Substitutions in a minibinder against a DUF86 protein

The target is a DUF86 domain-containing protein from Thermoleophilia, possibly a single domain of it.

Target sequence: MGWRRGGLVDPEAIAARVDRLGALLVELERIRADGEREYQEDVRTRLAAEHALQLAIQICIDIGAHLVGELGLKPPPDYRSVFESLRSAGLDDGLAGDLARSAGLRNVIVHGYLEVDHRMVWQALGRLDDLRTFAAWATSLAS

Starting binder sequence: SKKEKLIKQGVDYFKKEAKKHGVSVDDPIVQKIIKEFEKEARAAPDKGLYYVADLYYDKLQELIKEVNQ

Co-folded model of the target and the binder:
């Protein structure tokens, strides 16, 4: 019985990931609130933000992949397409596109094949609500 | 511009990666990947540049994998 649930999505799996995301978002929001000048002047702050941001985006990708599996959607061909697949389950089109762009930024931060543009990361810190909105949406599917 | 600098970095990286793994920079498929990357990266808004770069990085890795099988 534990392997089969009556609902479409296992709420405990989503909740655990959302909790981890929330902790990262608190730290990222603190960095954003301290202002752009402090961000641009402090290497340690930039490294912390890059690390926390790529982890936050990875958690969103993981939530999305989990949902694709639980909803029986067609497996996406790559992780960038996870959010596009979720459009068929009701994910907002604009949000799906913004999250896919975030996945690209995350991969550059992790793999380092382009220099990380500090201004682009700073702009991403201004859009953390996209990650929150996604988490809320995923949670609503599990309720 | 910052965007053109990043595009050049991407092109330089793709060429190095191909050469490192024994794929000629002059290979028609490598050249097609680079040309399409430049076109799409220039057309994308700044916030989409890393997405485009990541997409074409994967295409290059697929080619390298096929050549080295």
């Amino acid at each position: 019985m534990g392997w089969r649930r009556g609902g479409l999505v296992d709420p405990e799996a989503i909740a655990a990931r959302v909790d981890r995301l929330g902790a990262l978002l608190v730290e990222l929001e603190r960095i954003r609130a301290d202002g752009e000048r402090e961000y641009q002047e402090d290497v340690r702050t930039r490294l912390a933000a890059e690390h926390a941001l790529q982890l936050a985006i990875q958690i969103c990708i993981d939530i999305g992949a989990h949902l694709v599996g639980e909803l029986g959607l067609k497996p996406p061909p790559d992780y960038r397409s996870v959010f596009e697949s979720l459009r068929s389950a009701g994910l907002d089109d604009g949000l799906a596109g913004d999250l896919a762009r975030s996945a690209g930024l995350r991969n550059v931060i992790v793999h380092g094949y382009l220099e990380v543009d500090h201004r682009m990361v700073w702009q991403a810190l201004g859009r953390l609500d996209d990650l929150r909105t996604f988490a809320a949406w995923a949670t609503s599917l599990a309720s | 511009s910052k965007k053109e600098k990043l595009i050049k970095q991407g092109v330089d990286y793709f060429k190095k990666e191909a050469k490192k793994h024994g794929v000629s920079v002059d290979d028609p498929i490598v050249q097609k990947i680079i040309k399409e990357f430049e076109k799409e990266a220039r057309a994308a808004p700044d916030k989409g540049l890393y997405y485009v770069a990541d997409l074409y990085y994967d295409k290059l890795q697929e080619l390298i994998k096929e050549v080295n099988q």

Every structure and every effect on binding described here is computed, so each is a plausible estimate and not a measurement.

The first trial changes the binder's Gln9 to Tyr in helix 1, and Asp46 to Glu and Tyr50 to Phe in helix 3. Does this make it a weaker binder than the reference, meaning the best design so far? Yes, it is predicted to be weaker. Neither the starting design nor this variant has a reliable placement on the target, so contacts cannot say why. The starting design remains the reference.

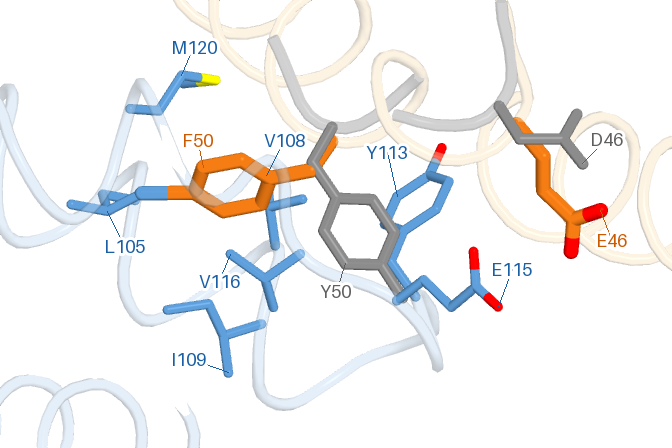
Tyr50 to Phe and Asp46 to Glu near target Leu105, Val108 and Met120, with old side chains gray, new ones orange and target residues blue. Here and below, any dashes link polar atoms that lie close in one sampled model; the text follows the consensus of the predictions, so the two can differ.

What happens to affinity when Tyr13 to Trp is introduced into helix 1? Predicted affinity falls. Tryptophan offers a larger aromatic surface, but the binder's position stays uncertain, with no dependable partner for either ring. The substitution is dropped.

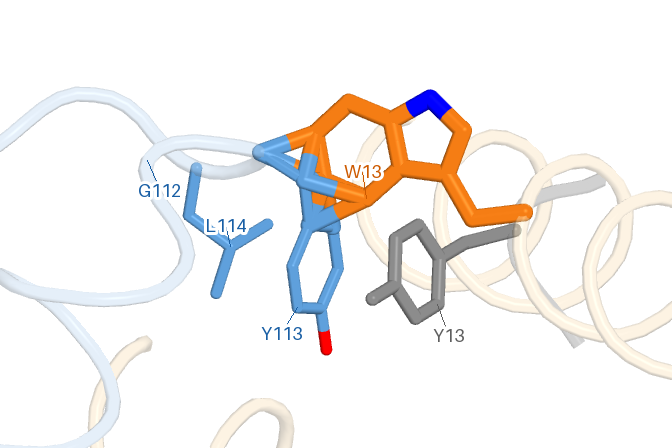
Tyr13 to Trp, with target Gly112, Tyr113 and Leu114.

Do Tyr13 to Lys, Tyr50 to Lys and Tyr57 to Leu together improve or spoil binding? They are predicted to spoil it. Helices 1 and 3 lose aromatic rings and gain positive charge, but without a settled complex no single change can be blamed. None is kept.

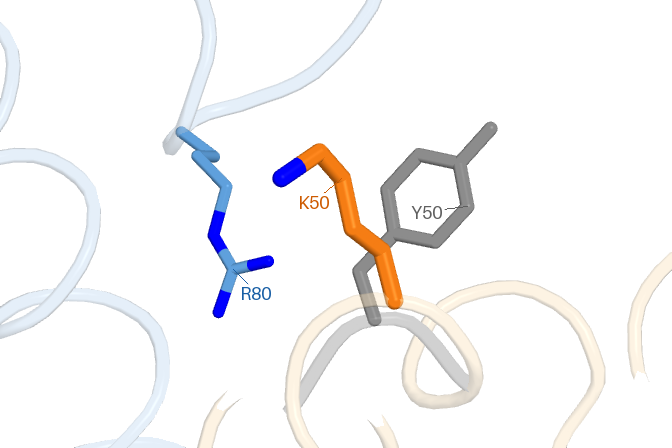
Tyr50 to Lys, with target Arg80.

Does Tyr50 to Leu, on its own, make a weaker binder? Yes, according to the prediction. Leucine keeps this helix 3 position hydrophobic while giving up the ring and hydroxyl. Its contacts are as uncertain as those of tyrosine, which stays.

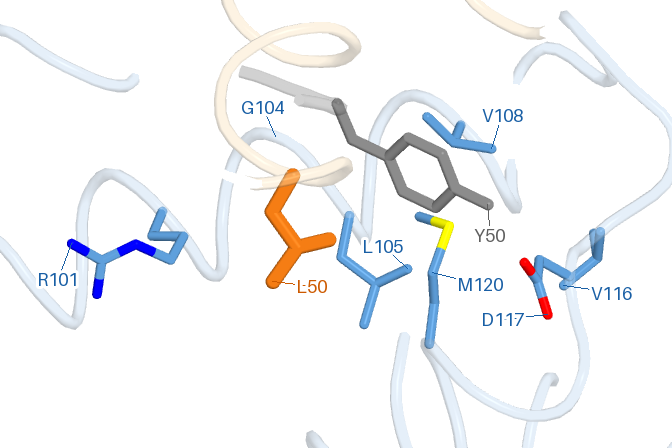
Tyr50 to Leu, with target residues including Leu105, Val108, Asp117 and Met120.

What happens to affinity with Tyr50 to Ser? Computed affinity falls. Serine has a hydroxyl but little of tyrosine's reach or surface. Again there is no trustworthy arrangement to interpret, and the reference is unchanged.

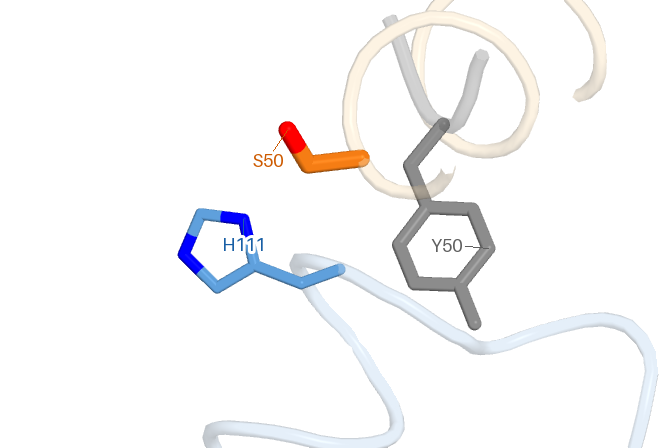
Tyr50 to Ser, with target His111.

Does pairing Asp46 to Glu with Asp58 to Ser help or harm binding? The expected effect is harmful. One acidic side chain in helix 3 grows longer and another becomes small and neutral, yet the binder finds no definite site. The pair is set aside.

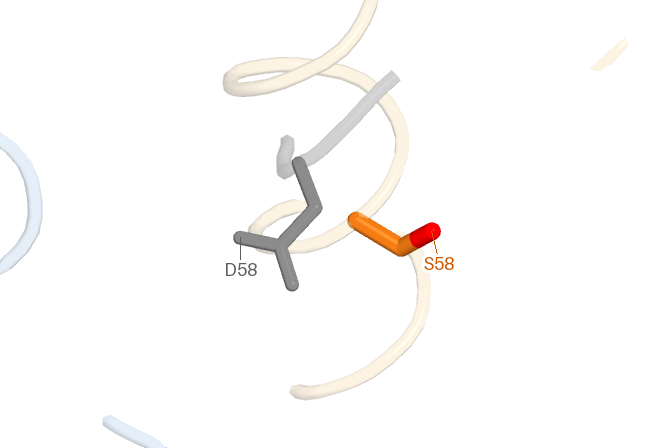
Asp58 to Ser, with no target residue close enough to draw.

Is the binder weaker with both Tyr13 to Trp and Asp58 to Ser? Yes, it is modelled as weaker. Combining a larger ring with the removal of a negative charge leaves the complex unresolved, and the reference stands.

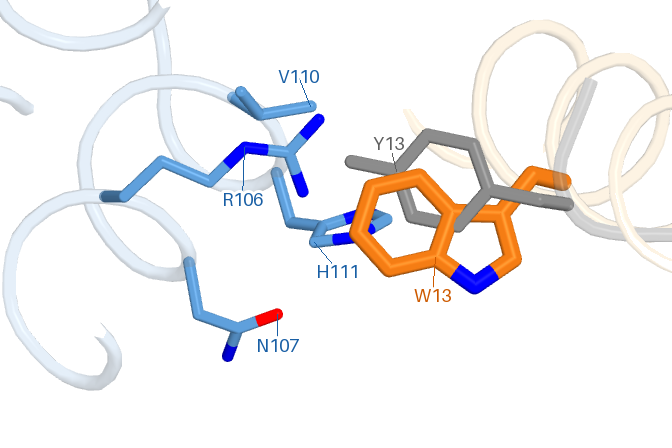
Tyr13 to Trp, with target Arg106, Asn107, Val110 and His111.

How does affinity respond to Tyr13 to Met, Tyr50 to Lys and Asp54 to Pro? It is predicted to fall. Proline lacks the backbone NH that a helix needs and could disturb helix 3, although no reliable structure of the complex supports that inference. All three are discarded.

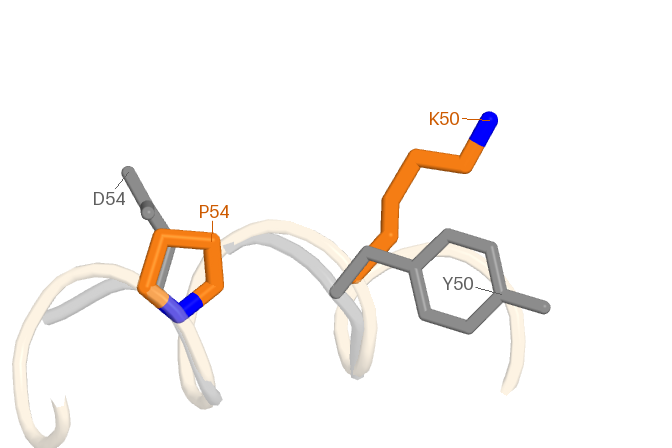
Tyr50 to Lys and Asp54 to Pro, with no target residue close enough to draw.

Does Leu55 to Ile tend to improve or spoil binding? It seems to do neither in the prediction. This helix 3 substitution preserves size and hydrophobicity, and the binder's placement remains in doubt. Leu55 is retained.

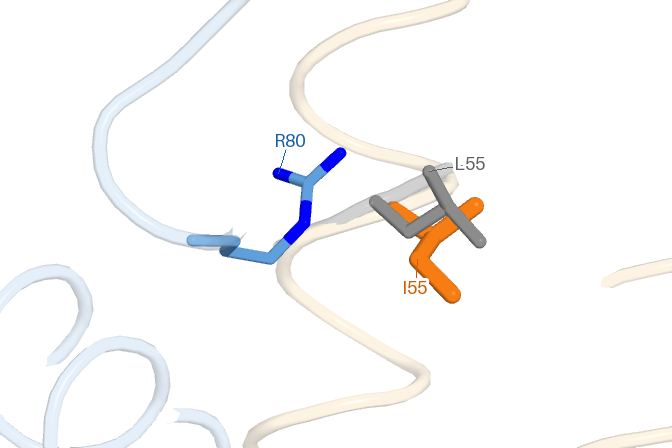
Leu55 to Ile, with target Arg80.

Do Asp46 to Glu and Ala53 to Val make a weaker binder? Not weaker; it is predicted to be far stronger. The previously unplaced binder now settles on the target, with Glu46 against target Met120 and Val53 against target Leu114.

Valine's branched side chain plausibly fills hydrophobic space that alanine cannot reach. Glu46 has already appeared in two unsuccessful combinations, which points toward Val53 or the pairing, but neither is tested alone. This design becomes the reference.

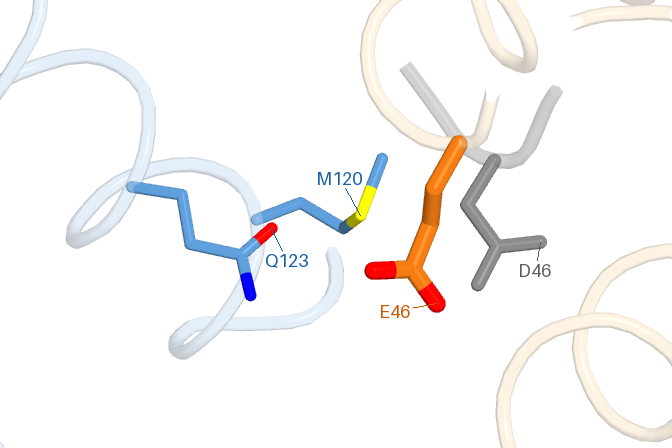
Asp46 to Glu, with target Met120 and Gln123.

What happens to affinity when Lys2 to His, Tyr13 to Trp, Gly48 to Asp and Tyr57 to Met are introduced together? Predicted affinity rises. In helix 1, Lys2 lies near the like charge of target Arg119; the mostly neutral His2 still touches that arginine and hydrogen-bonds to target Asp117. Trp13 keeps tyrosine's contacts with target Tyr113 and Leu114 and also reaches target Val108.

In helix 3, Gly48 only grazes target Arg101, whereas Asp48 forms a salt bridge with it. Met57 rests against target Tyr113 as tyrosine does. Elsewhere, binder Glu46 exchanges its contact with target Met120 for a hydrogen bond to target Gln123, and binder Lys47 loses touch with target Asp98 and Arg101. Better charge matching may contribute, but the credit belongs to the group, and all four enter the reference.

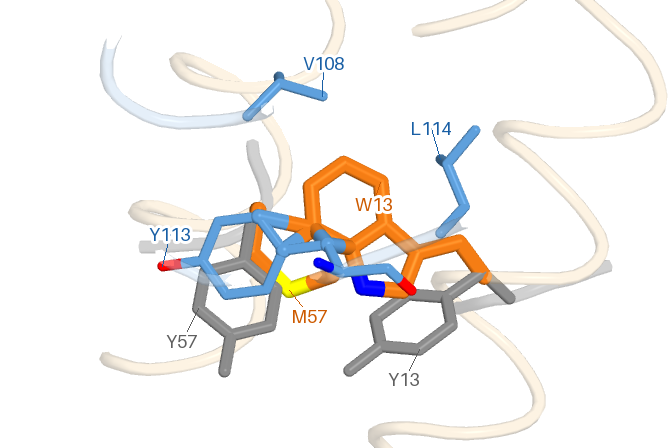
Tyr13 to Trp and Tyr57 to Met, with target Val108, Tyr113 and Leu114.

Do Leu6 to Glu, Asp48 to Leu, Tyr50 to Leu and Leu55 to Val improve or spoil binding? They are predicted to spoil it badly, and the binder loses its defined position. In the reference, Tyr50 nestles among target Leu105, Val108 and Met120 and hydrogen-bonds to the backbone of target Asp117. Leucine can supply neither that bond nor Asp48's salt bridge. Leu6's contacts with target Asp117 and Met120 and Leu55's light touch on target Arg80 are also at stake, so the cause cannot be isolated. Nothing is kept.

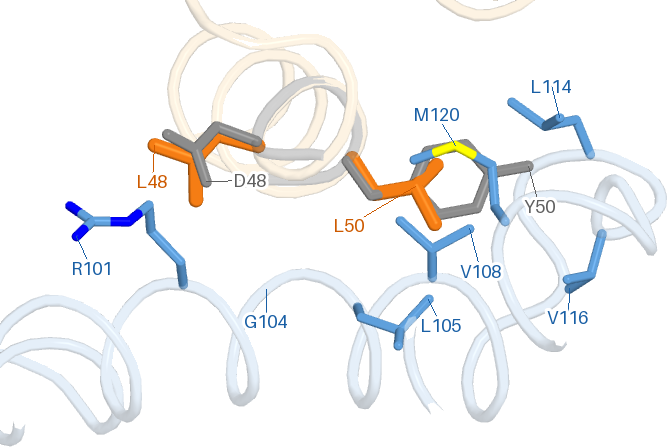
Tyr50 to Leu and Asp48 to Leu, with target residues including Arg101, Leu105, Val108 and Met120.

Is the binder weaker with Trp13 to Phe, Glu46 to Ile, Tyr50 to Leu and Leu55 to Lys? Yes, far weaker in the prediction, with no dependable placement. Phe13 offers a smaller ring to the target's hydrophobic patch, Ile46 cannot hydrogen-bond to target Gln123, and Lys55 could bring positive charge near target Arg80. Losing Tyr50 is common to this trial and the previous one, which is suggestive but not proof. The reference holds.

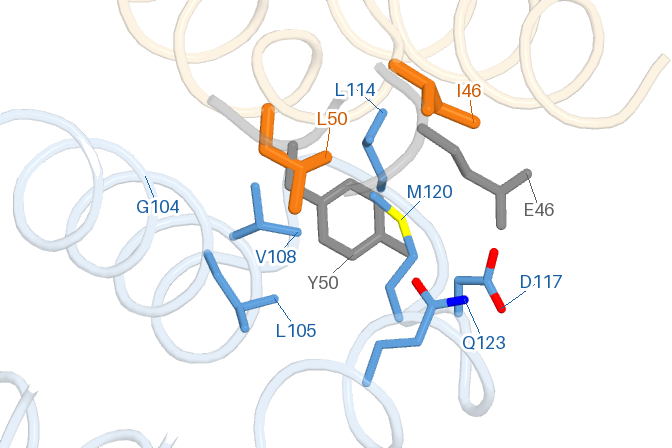
Tyr50 to Leu and Glu46 to Ile, with target residues including Leu105, Val108, Met120 and Gln123.

What happens to affinity with Leu6 to Glu and Leu63 to Tyr? Modelled affinity falls. Leu6 lies against target Asp117 and Met120, while Glu6 gives up that packing and puts a negative charge near the aspartate. Position 63 in helix 3 makes no lasting target contact with either residue. Binder Tyr50 and Val53 gain some hydrophobic contacts, but the hydrogen bonds from binder His2 and Glu46 disappear. These losses may account for the decline, and the pair is dropped.

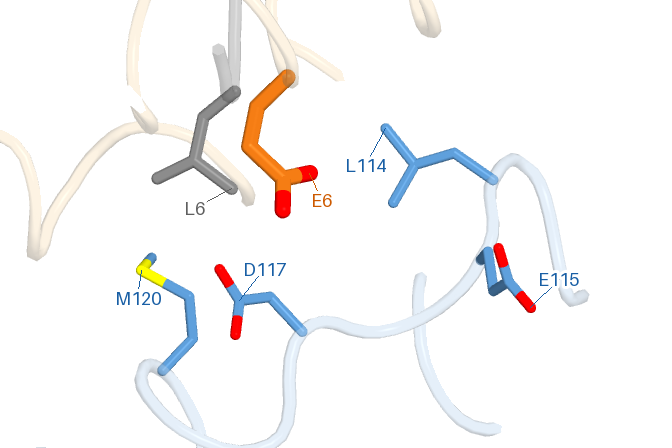
Leu6 to Glu, with target Leu114, Glu115, Asp117 and Met120.

Do Leu6 to Glu, Ala41 to Phe and Asp58 to Ser tend to improve or spoil binding? They are predicted to improve it greatly. Glu6 again sits near target Asp117, but now leans against target Leu114, as does binder Gln9. Ser58 replaces aspartate's salt bridge to target Arg80 with a hydrogen bond. Position 41 in helix 2 has no persistent target contact before or after, so any effect of Phe41 is presumably within the binder.

Binder Glu46 and Lys47 regain contact with target Met120 and Arg101, respectively, while His2 loses its contacts and Trp13 leaves target Val108. These mixed changes do not readily explain so large a gain. All three substitutions join the reference, although Glu6 and Ser58 have each fared poorly in other company.

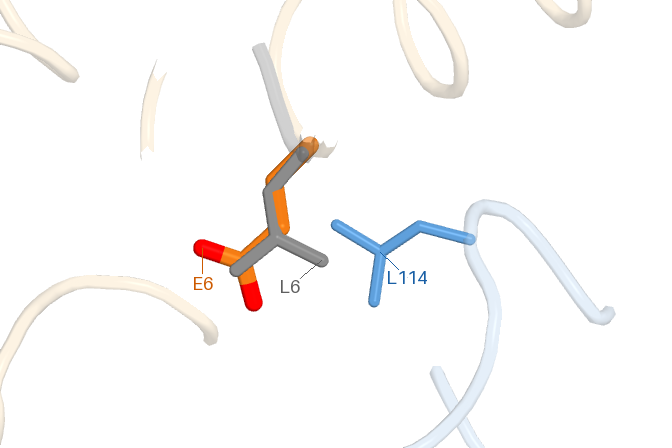
Leu6 to Glu, with target Leu114.

Do Tyr50 to Ser, Tyr51 to Phe and Asp54 to His make a weaker binder? Yes, a far weaker one is predicted, and the complex becomes uncertain. Serine is too short to match Tyr50's packing. Tyr51 lies against target Arg80, Ala100 and Arg101, and phenylalanine keeps only its ring. Asp54 forms a salt bridge with target Arg80 and hydrogen bonds with target Asn107 and Tyr113, a network histidine is unlikely to reproduce. Any of these could matter, and none of the substitutions is kept.

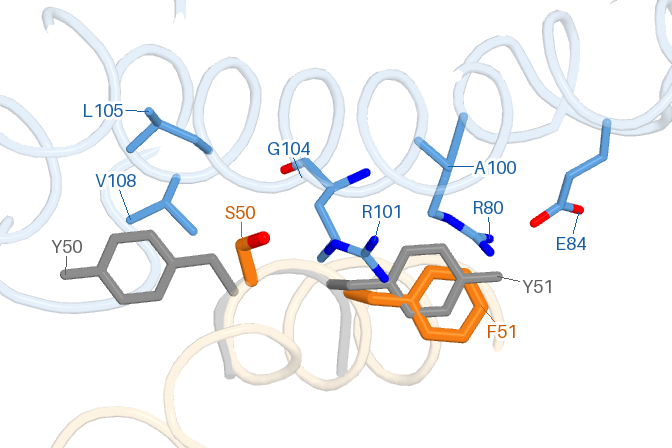
Tyr51 to Phe and Tyr50 to Ser, with target residues including Arg80, Arg101, Leu105 and Val108.

What happens to affinity when Phe14 to Met is introduced into helix 1? Predicted affinity rises. Neither residue is in steady contact with the target, but binder Val53 gains contact with target Val108. The flexible methionine may let the binder's helices settle slightly differently, an indirect explanation that remains an inference. Met14 is carried into the reference.

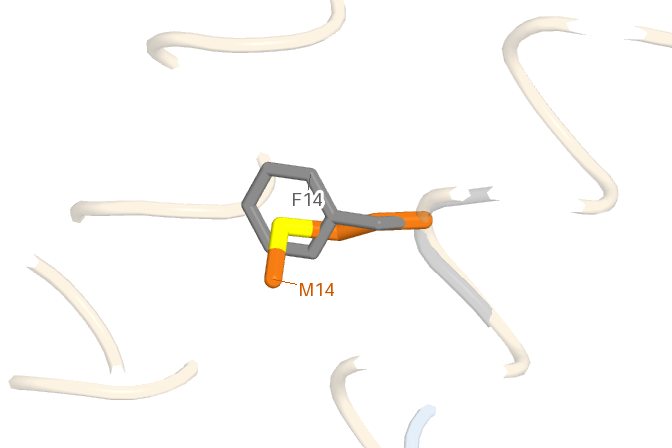
Phe14 to Met, with no target residue close enough to draw.

Does Glu6 to Lys improve or spoil binding? It is predicted to spoil it. A positive charge might seem well suited to target Glu115 and Asp117, yet Lys6 only brushes them, forms no salt bridge, and loosens glutamate's contact with target Leu114. Binder Val53 picks up contact with that leucine. Fit may count for more than charge at position 6, and Glu6 stays.

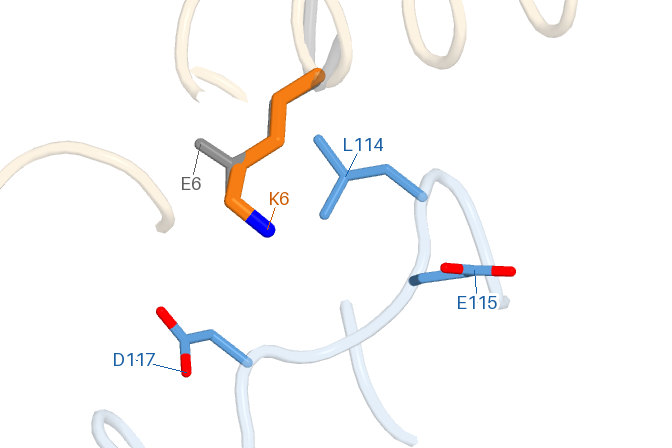
Glu6 to Lys, with target Leu114, Glu115 and Asp117.

Does Tyr50 to Phe make this a weaker binder? Yes, it is predicted to be far weaker. Phenylalanine keeps the contacts with target Leu105, Val108, Leu114 and Met120 and even adds target Val116, but the hydrogen bond to the backbone of target Asp117 is gone. Binder Glu46 also leaves target Met120. Since the only chemical difference is a hydroxyl, that bond probably helps anchor the ring. Tyr50 is retained.

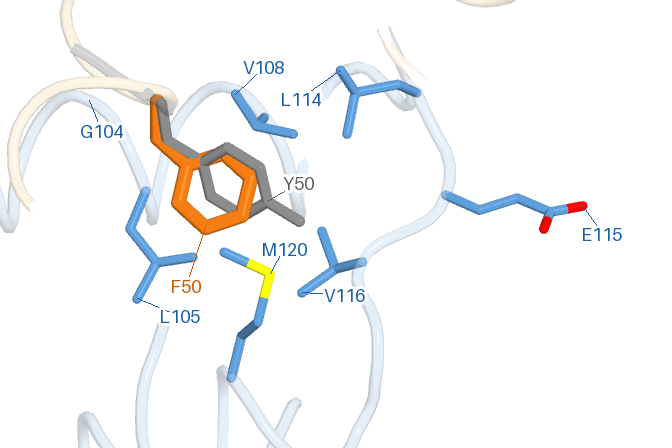
Tyr50 to Phe, with target residues including Leu105, Val108, Leu114, Val116 and Met120.

The best design overall is the reference reached with Phe14 to Met. It also carries His2, Glu6, Trp13, Phe41, Glu46, Asp48, Val53, Met57 and Ser58. It is predicted to bind far better than the starting design, with a confidently modelled interface.

Final binder sequence: SHKEKEIKQGVDWMKKEAKKHGVSVDDPIVQKIIKEFEKEFRAAPEKDLYYVVDLYMSKLQELIKEVNQ

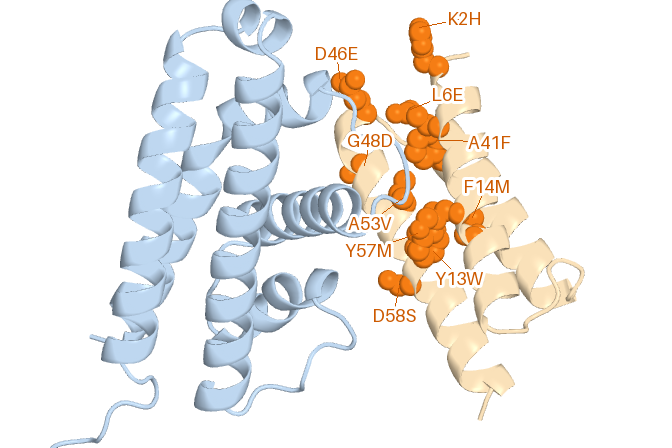
The final complex, with the target pale blue, the binder pale orange and side chains that differ from the start as orange spheres.

The predictions favor an interface carried mainly by the binder's helix 3. The clearest preference is tyrosine at position 50, with its ring among target Leu105, Val108, Leu114 and Met120 and its hydroxyl available to the backbone of target Asp117. Every variant that replaces it fares worse. Around it, the favored design presents hydrophobic Val53, Met57 and Trp13 to target Tyr113, with Val53 also meeting target Val108.

Acidic side chains meet the target's arginines: binder Glu46 pairs with Arg119, Asp48 with Arg101, and Asp54 with Arg80. Binder Tyr51 and Leu55 lie against that last arginine, and Ser58 hydrogen-bonds to it. In helix 1, Glu6 and Gln9 cover target Leu114, with Gln9 also bonding to the backbone of target Glu115. Most of these preferences rest on modelled contacts or grouped substitutions, so they are less certain than the one for Tyr50.

The predictions argue against removing the hydroxyl at position 50, placing lysine at position 6 on charge grounds alone, and, more tentatively, stripping acids from positions 46, 48 and 54. They also favor attention to residues outside the interface, such as methionine at position 14.